The target is a bacterial metal-binding protein, or possibly one domain of it, with this sequence: MDFRRSLEMSLSREEFLRLLGAAVGPFVVAGDTVRRSGGDRNWSIRLVPLADRRMGAVVVPRHRVEILLEGCSEGEAAAFMERFHRGFLRGGG

Its site spans a helical face and the neighbouring strands. The binder is an antibody Fv that starts as: VH: EVQLVESGGGLVQPGGSLRLSCAASGFTSSNIFYHWVRQAPGKGLEWVASITTNGIMKSYADSVKGRFTISADTSKNTAYLQMNSLRAEDTAVYYCAREVRLSRDNSPDYWGQGTLVTVSS VL: DIQMTQSPSSLSASVGDRVTITCRASQSSSSRVAWYQQKPGKAPKLLIYSTDKLQSGVPSRFSGSRSGTDFTLTISSLQPEDFATYYCQQTGGPFFFPPTFGQGTKVEIK

Modelled complex:
């Protein structure tokens, strides 16, 4: 089955990629798209930049993050999304 | 004791704006998500938006996308809902709700009392 | 989007009755359901999460179950404090979105 999720994420592309690798493992970058490395292509993520948000002296980069999981079970999709969420949470419990 | 307190509701004309706040206190474990859920008079519950407590991940219902903005201030344990371009169909009690464990699967276990938003000419 | 169709829209029952409320998902894809109780003028209260898991502090007379796309809330012996409106919510974990609600079931005193 194919699973799709669209999120807005308030972080830079560089920080997104750094955290993504730790969360869900190695990937390759092709333009605006990030795909699983290692032969199995059961997930991909497209990053679409959005207008930055300025908070006083702080610039807040923003992206629309479009996640696609192809040809996977519900259990595999749930496990991926759980790892994804945990990788981008600070001080989770 | 765990509390969520919504504020900022009121009467506004169509096309107007309001900002709702949800102040959280008394949580002893990591909090994962804030949710906004609304209920029109005499109607059922409708999910509106969600945000992680660190402010990084946000999601919106299609009915509010582009008009509403959810945000969080981790230092104040507060979530916000900025509502712009308000329409009559946005009239509802707006509940803030909170999910403290990822295993709740977007089913919040703590709810505030709600704040009424009325959009009327 | 997954639509959740709740039935019945209302029911009348007596204290001690077994009450069953059904919520049907519009798709057979795997989903999980939460159940809420709401009394007039109050916020919803979580009863059941992940289809069949009882929330802390909720009496054991409440239970949830699934058969295919049908999800059921059961109250084994209705108590006076159980007269309320009940909502299901499709949660489906992190990959199901949006987390839509059923239209509600009002449980009234007969």
């Amino acid at each position: 089955m194919d699973f799709r999720r669209s999120l807005e994420m308030s972080l830079s592309r560089e920080e997104f990629l750094r955290l993504l690798g730790a969360a869900v493992g190695p990937f390759v970058v092709a333009g605006d798209t990030v795909r699983r490395s290692g032969g199995d292509r059961n997930w991909s993520i497209r990053l679409v930049p959005l207008a930055d948000r300025r908070m006083g002296a702080v610039v807040v980069p923003r992206h629309r993050v479009e996640i696609l999981l192809e040809g996977c079970s519900e259990g595999e999709a749930a496990a991926f999304m759980e790892r994804f969420h945990r990788g981008f949470l600070r001080g989770g419990g | 004791e765990v509390q969520l307190v919504e504020s900022g509701g009121g009467l506004v004309q169509p096309g107007g704006s309001l900002r709702l706040s949800c102040a959280a206190s008394g949580f002893t474990s990591s909090n994962i998500f804030y949710h906004w859920v609304r209920q029109a008079p005499g109607k059922g519950l409708e999910w509106v938006a969600s945000i992680t407590t660190n402010g990084i991940m946000k999601s919106y219902a299609d009915s509010v996308k582009g008009r509403f903005t959810i945000s969080a201030d981790t230092s104040k344990n507060t979530a916000y809902l900025q509502m712009n371009s308000l329409r009559a169909e946005d009239t509802a009690v707006y509940y803030c709700a909170r999910e403290v464990r990822l295993s709740r699967d977007n089913s919040p276990d703590y709810w505030g009392q709600g704040t009424l938003v009325t959009v009327s000419s | 989007d997954i639509q959740m169709t709740q039935s019945p829209s209302s029911l009348s029952a007596s204290v001690g009755d077994r009450v069953t409320i059904t919520c049907r998902a519009s798709q057979s894809s795997s989903s999980r359901v939460a159940w809420y109780q709401q009394k007039p003028g109050k916020a919803p209260k979580l009863l059941i999460y992940s289809t069949d898991k009882l929330q802390s502090g909720v009496p054991s007379r409440f239970s949830g179950s699934r058969s295919g796309t049908d999800f059921t809330l059961t109250i084994s012996s209705l108590q006076p404090e159980d007269f309320a409106t009940y909502y299901c919510q499709q949660t489906g974990g992190p990959f199901f979105f949006p987390p839509t609600f059923g239209q509600g079931t009002k449980v009234e005193i007969k």

H: and L: mark heavy- and light-chain residues, numbered sequentially along each chain, and target residues have no prefix. Initially, CDR-H2 pairs with the strand backbone at E8 and S10, while CDR-H3 and CDR-L3 meet the helical face. All structures and binding effects here are model predictions, not experimental findings. Each step modifies the baseline, the best design so far, and its substitutions are discarded unless they improve on it.

Problem: H:I32 rests on L89, while H:I56 touches M9 and L11 and pairs with the S10 backbone. What do H:I32V and H:I56F do?

Solution: They are predicted to be very harmful, leaving no reliable binding pose. A ring may crowd the paired strands, though the shorter H:V32 could also contribute.

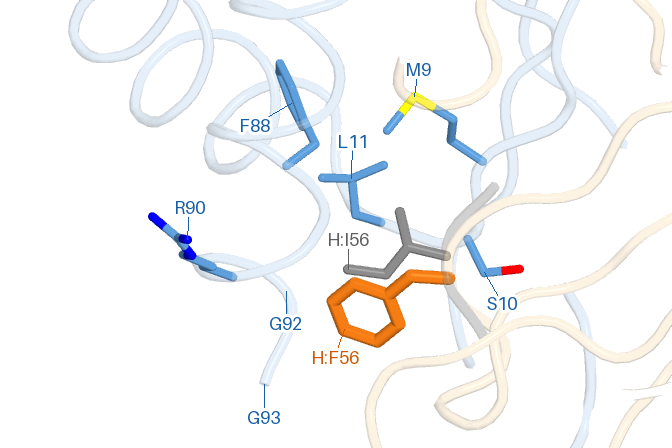
H:I56F near M9, S10 and L11, with the old side chain gray, the new one orange and target residues blue. These views use one predicted model apiece and draw its polar contacts as dashes; the text counts only contacts that most of the models share.

Problem: H:G55 grazes S10, and L:S30 hydrogen-bonds to E74. How do H:G55E and L:S30N fare?

Solution: This step is predicted to be strongly deleterious, and the binder's placement becomes uncertain. CDR-H2 may need glycine's backbone freedom, or asparagine may fit poorly against E74.

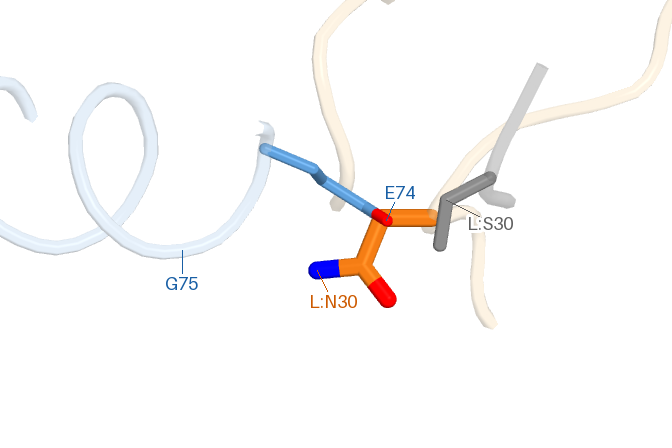
L:S30N beside E74 and G75, overlaid on the baseline pose.

Problem: H:T52 touches L89, H:K58 pairs with E8 near R53, H:L102 contacts E82, H85 and R86, and L:F97 brushes R5. What follows from H:T52F, H:K58F, H:L102D and L:F97Y?

Solution: The combination is predicted to be very harmful. No dependable complex forms in the model, so added bulk and an acid near E82 are only possible causes.

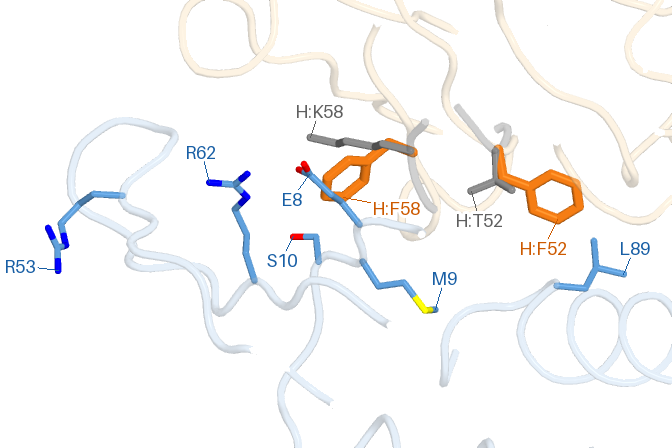
H:K58F and H:T52F with E8, S10, R53 and L89.

Problem: H:F33 skims H85, H:I56 lies along M9 to L11, H:L102 meets the helix, and L:F95 touches F3, A77 and A78. What about H:F33Q, H:I56Q, H:L102H and L:F95V?

Solution: Together they are predicted to be severely deleterious, with no trustworthy pose. Making three hydrophobic side chains polar and shrinking a fourth probably sacrifices too much packing.

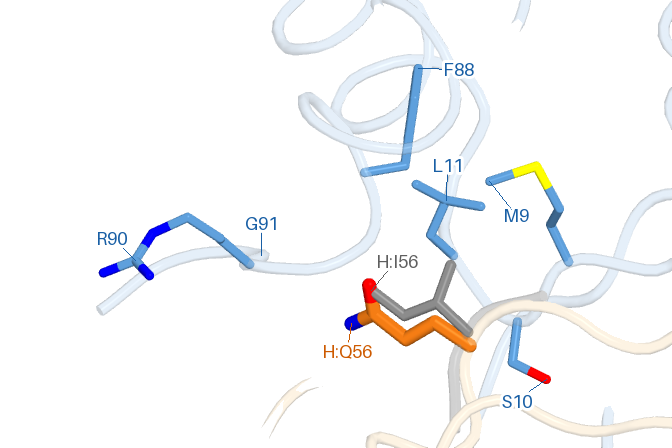
H:I56Q with M9, S10, L11 and F88.

Problem: H:M57 sits among L7, M9, F84, H85 and F88, and L:F95 against F3, A77 and A78. What is the effect of H:M57K with L:F95G?

Solution: It is predicted to be very harmful, and the model cannot place the binder with confidence. Burying a charge in a largely nonpolar pocket is probably costly, and glycine removes the light-chain ring altogether.

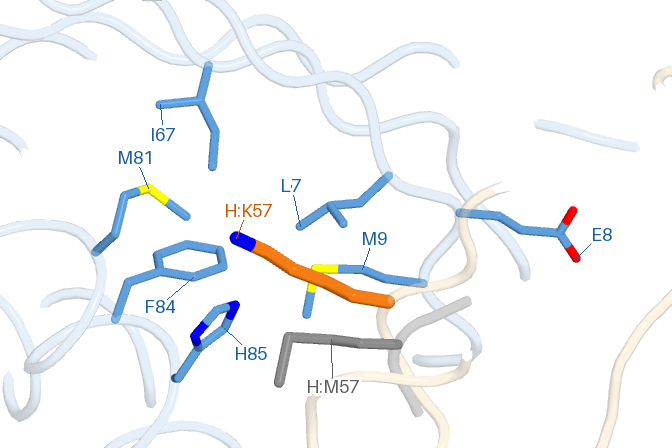
H:M57K among L7, M9, F84 and H85, overlaid on the baseline pose.

Problem: H:S59 hydrogen-bonds to R5, and H:L102 leans on E82, H85 and R86. How does the design respond to H:S59L and H:L102E?

Solution: The pair is predicted to be neutral, so the baseline stays. H:L59 trades the R5 bond for contact with L7, H:E102 has no stable partner, and H:R104 gains a salt bridge to E82. Gains and losses seem to cancel.

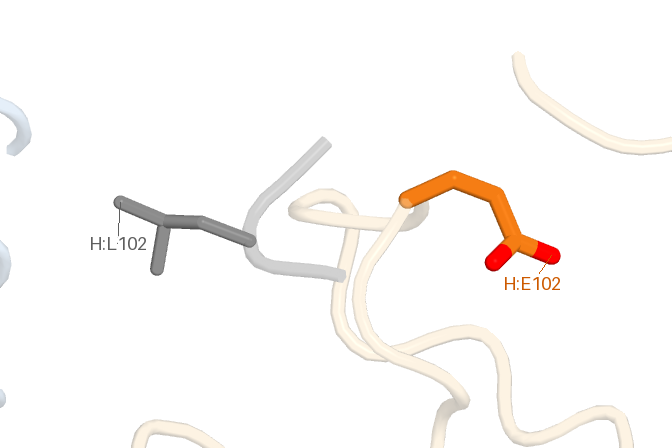
H:L102E, with the old binder overlaid on the new pose and no target residue close enough to draw.

Problem: H:S30 has no lasting target contact, whereas H:I56 covers M9 and L11. What comes of H:S30G and H:I56D?

Solution: These substitutions are predicted to be strongly deleterious, and no clear pose emerges. Aspartate is likely a poor match for those nonpolar neighbours, although glycine might also loosen CDR-H1.

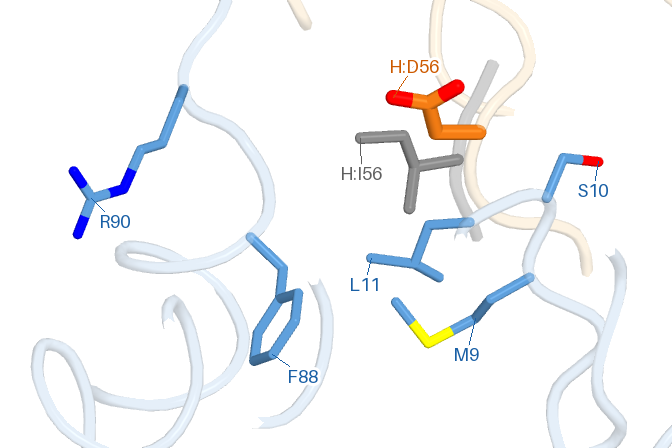
H:I56D with M9, S10 and L11.

Problem: H:T52 rests against L89, and L:G92 in CDR-L3 makes no stable contact. What happens with H:T52S and L:G92F?

Solution: This step is predicted to be helpful, and both substitutions enter the baseline. L:F92 reaches A78, while H:S52 only brushes L89 and H:F33 settles against it. The extra helix coverage may outweigh a few lost heavy-chain contacts, but the two effects cannot be separated.

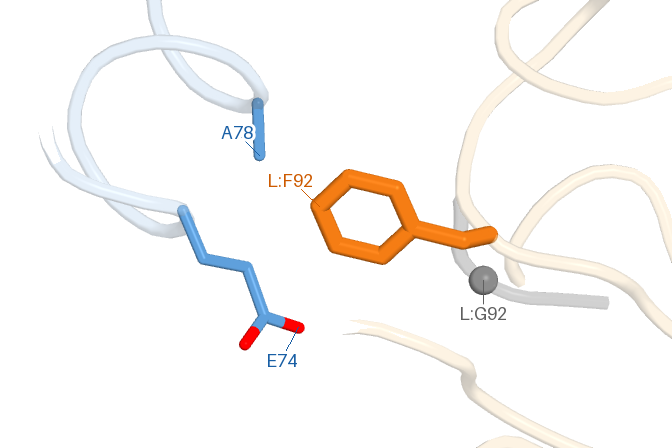
L:G92F near E74 and A78.

Problem: H:K58 bonds to the E8 backbone and to S10, close to the like-charged R53, while L:R32 has no regular partner. How do H:K58G and L:R32F turn out?

Solution: They are predicted to be very harmful, with no credible pose. Glycine removes the charge near R53, but its flexibility may undermine strand pairing. The part played by L:R32F is unknown.

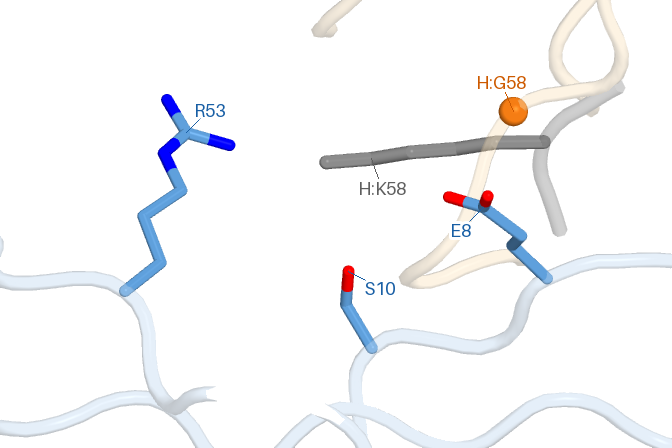
H:K58G with E8, S10 and R53, overlaid on the baseline pose.

Problem: H:M57 now contacts L7, H85, F88 and L89, and L:F95 makes a backbone hydrogen bond to R5. What do H:M57R and L:F95R bring?

Solution: The two arginines are predicted to be highly deleterious, leaving the pose unresolved. As with lysine, the pocket around H:M57 may reject a charge, and R5 could repel L:R95.

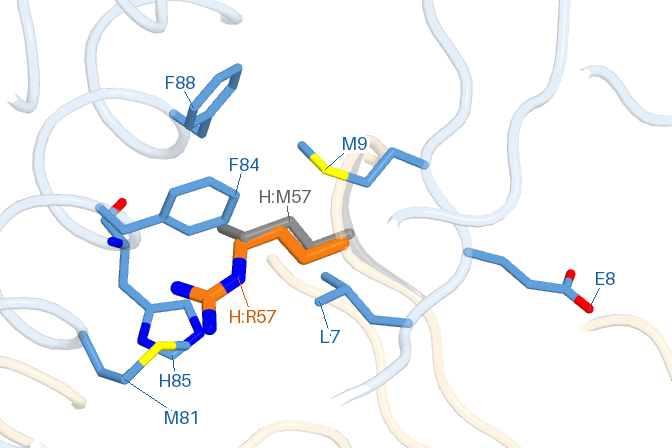
H:M57R among L7, F84, H85 and F88, overlaid on the baseline pose.

Problem: H:I32 and H:S52 graze L89, H:I56 touches M9, L11 and G92, and L:P94 skims M81. Where do H:I32L, H:S52N, H:I56V and L:P94R lead?

Solution: The set is predicted to be very harmful, and no reliable complex remains to explain why. Replacing proline might reshape CDR-L3, while valine offers the strand less surface.

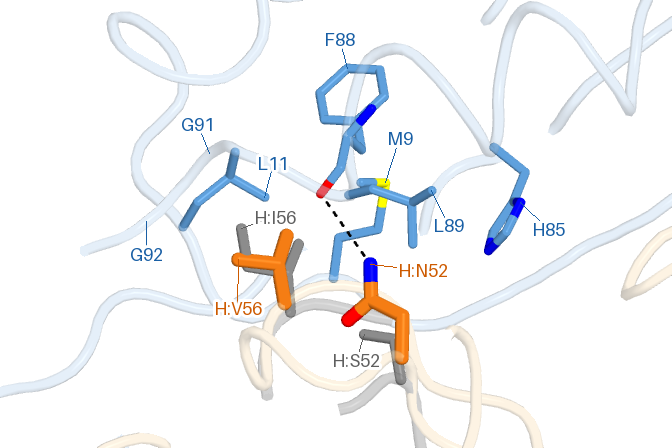
H:I56V and H:S52N with M9, L11, F88 and L89.

Problem: H:K58 bonds to E8 and S10 beside R53, and L:F95 has its backbone bond to R5. What results from H:K58L and L:F95I?

Solution: The pair is predicted to be beneficial and is carried forward. H:L58 keeps the backbone pairing and lies against E8, plausibly easing repulsion from R53. L:I95 has no stable contact, but L:F96 and L:F97 now press on R5, and L:R66 forms a salt bridge with E74.

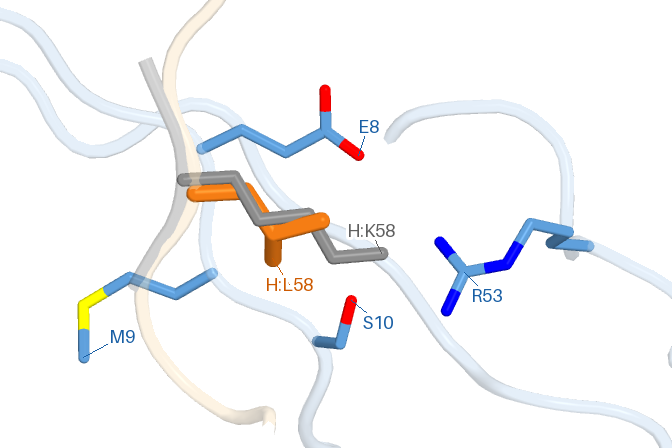
H:K58L with E8, M9, S10 and R53.

Problem: H:F33 touches L89, and H:L58 pairs with and rests on E8. How do H:F33Y and H:L58N compare?

Solution: They are predicted to be harmful. H:Y33 adds a hydrogen bond to H85 and H:N58 one to S10, but H:M57 loses L7, L:F96 loses its packing against R5, and the E74 salt bridge disappears. The new bonds may not repay the cost of taking polar groups out of water.

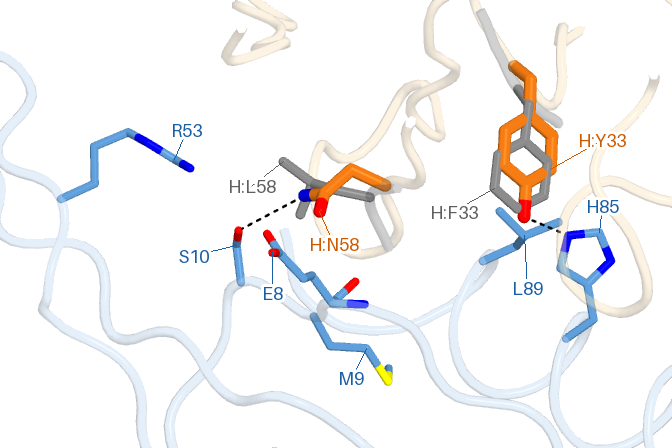
H:L58N and H:F33Y with E8, S10, H85 and L89.

Problem: H:L58 lies on E8, and H:L102 on H85 and L89. What if H:L58F and H:L102Y are introduced?

Solution: This is predicted to be strongly deleterious. H:F58 spreads over E8, M9 and S10, and H:Y102 bonds to the backbone of E82 and R86. However, the pose shifts and the E74 salt bridge is lost, suggesting that the rings fit only by displacing the binder.

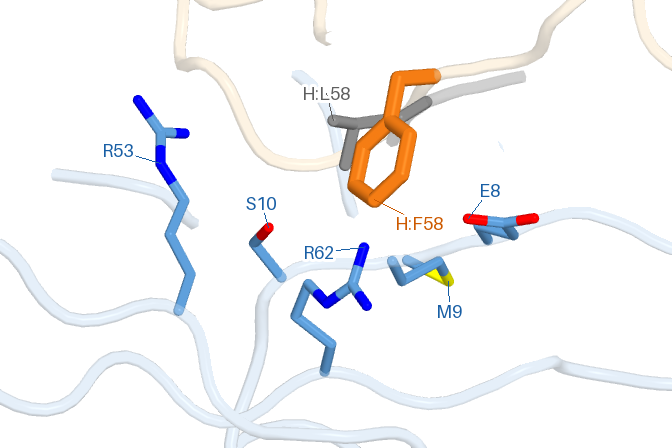
H:L58F with E8, M9, S10, R53 and R62.

Problem: With H:F33 against L89 and H:L58 against E8, what do H:F33L and H:L58F do?

Solution: They are predicted to be very harmful. H:L33 touches H85 instead of L89, while H:F58 keeps the pairing and adds M9. These contacts do not explain so large a decline, though every step containing H:L58F or H:K58F has fared badly.

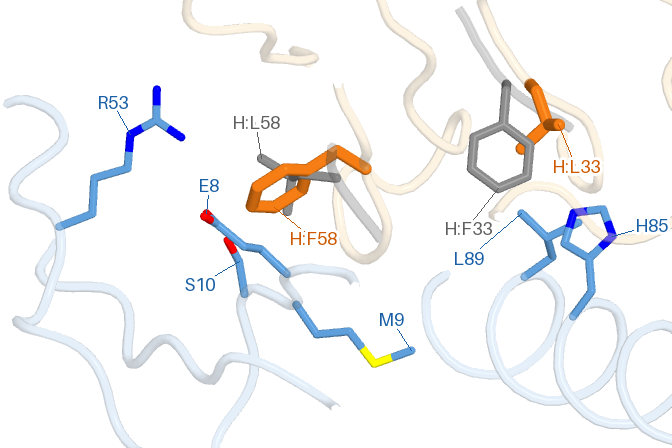
H:L58F and H:F33L with E8, M9, H85 and L89.

Problem: H:F33 and H:L102 both contact L89, and the latter also meets H85. What is the effect of H:F33Y with H:L102F?

Solution: The change is predicted to be harmless but brings no gain, so it is not kept. H:Y33 hydrogen-bonds to H85, and H:F102 covers E82, H85 and R86. Tolerance of tyrosine here suggests that H:L58N was the main liability when paired with it earlier.

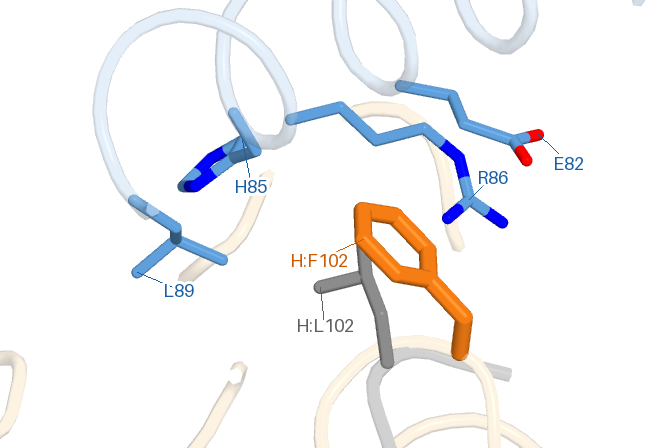
H:L102F with E82, H85, R86 and L89.

Problem: H:S30 and L:G93 lack stable contacts, H:I32 grazes L89, and L:F96 touches R5 and M81. How do H:S30E, H:I32T, L:G93L and L:F96L fare?

Solution: The combination is predicted to be beneficial and becomes the baseline. L:L93 covers M81, E82 and H85, while L:L96 keeps a backbone bond to R5 and reaches L7, M81, F84 and H85. New hydrogen bonds join L:P94 to H85 and H:N31 to the L89 backbone. H:E30 and H:T32 gain no contacts, so the leucines filling space between strand and helix are the likelier cause, though neither is tested alone.

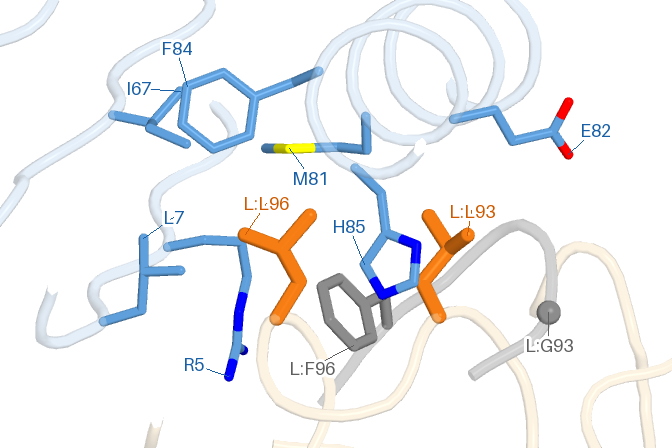
L:F96L and L:G93L near L7, M81, F84 and H85, with the old binder overlaid on the new pose.

Problem: H:N31 bonds to the L89 backbone, and H:L58 lies against E8 and M9. What follows from H:N31D and H:L58K?

Solution: This step is predicted to be deleterious. H:D31 still touches L89 but loses the hydrogen bond, as expected for a side chain with no donor. H:K58 gains a bond to S10, loses M9 and may restore repulsion from R53. CDR-L3 also gives up a contact with E82 and a bond to H85.

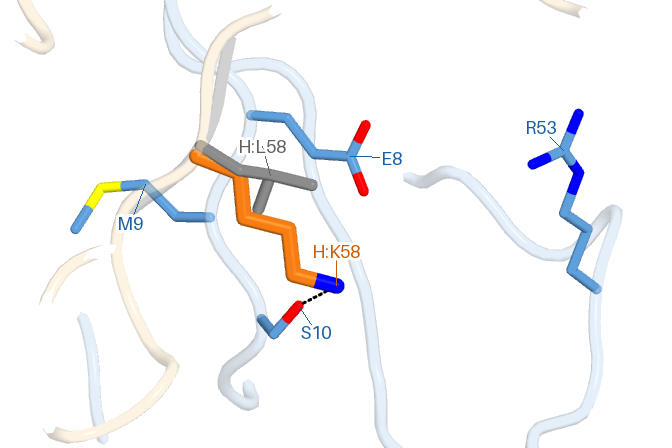
H:L58K with E8, M9, S10 and R53.

The best design carries H:S30E, H:I32T, H:T52S, H:K58L, L:G92F, L:G93L, L:F95I and L:F96L. It has a confidently modelled interface and is predicted to be far better than the start: VH: EVQLVESGGGLVQPGGSLRLSCAASGFTSENTFYHWVRQAPGKGLEWVASISTNGIMLSYADSVKGRFTISADTSKNTAYLQMNSLRAEDTAVYYCAREVRLSRDNSPDYWGQGTLVTVSS VL: DIQMTQSPSSLSASVGDRVTITCRASQSSSSRVAWYQQKPGKAPKLLIYSTDKLQSGVPSRFSGSRSGTDFTLTISSLQPEDFATYYCQQTFLPILFPPTFGQGTKVEIK

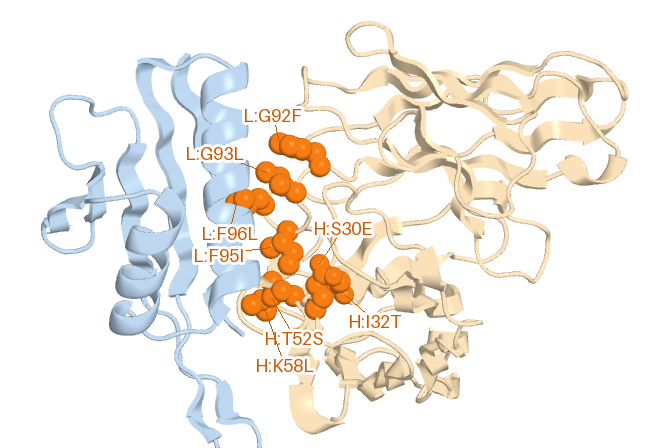
The final complex, with the target pale blue, the binder pale orange and side chains that differ from the start as orange spheres.

What does this target want from a binder? Substitutions always come in groups here, so preferences at single positions are inferences. Along the strand, the predictions favor backbone pairing with E8 and S10, supported by medium-sized hydrophobic side chains: isoleucine at H:56, methionine at H:57 reaching toward L7 and F88, and leucine at H:58.

On the helical face, they favor nonpolar coverage from CDR-L3, with phenylalanine at L:92 over A78 and leucines at L:93 and L:96 around M81 and H85. Near L89, they favor an aromatic ring at H:33, a small residue at H:52, and asparagines at H:31 and H:54 that bond to the target backbone. H:102 appears more permissive, with glutamate and phenylalanine each present in a neutral step.

The predictions argue against positive charge at H:57, replacing the isoleucine at H:56, and phenylalanine, glycine or polar residues at H:58. Extra hydrogen bonds and larger rings do not by themselves improve predicted binding, which seems to depend more on filling nonpolar gaps while leaving the strand pairing undisturbed.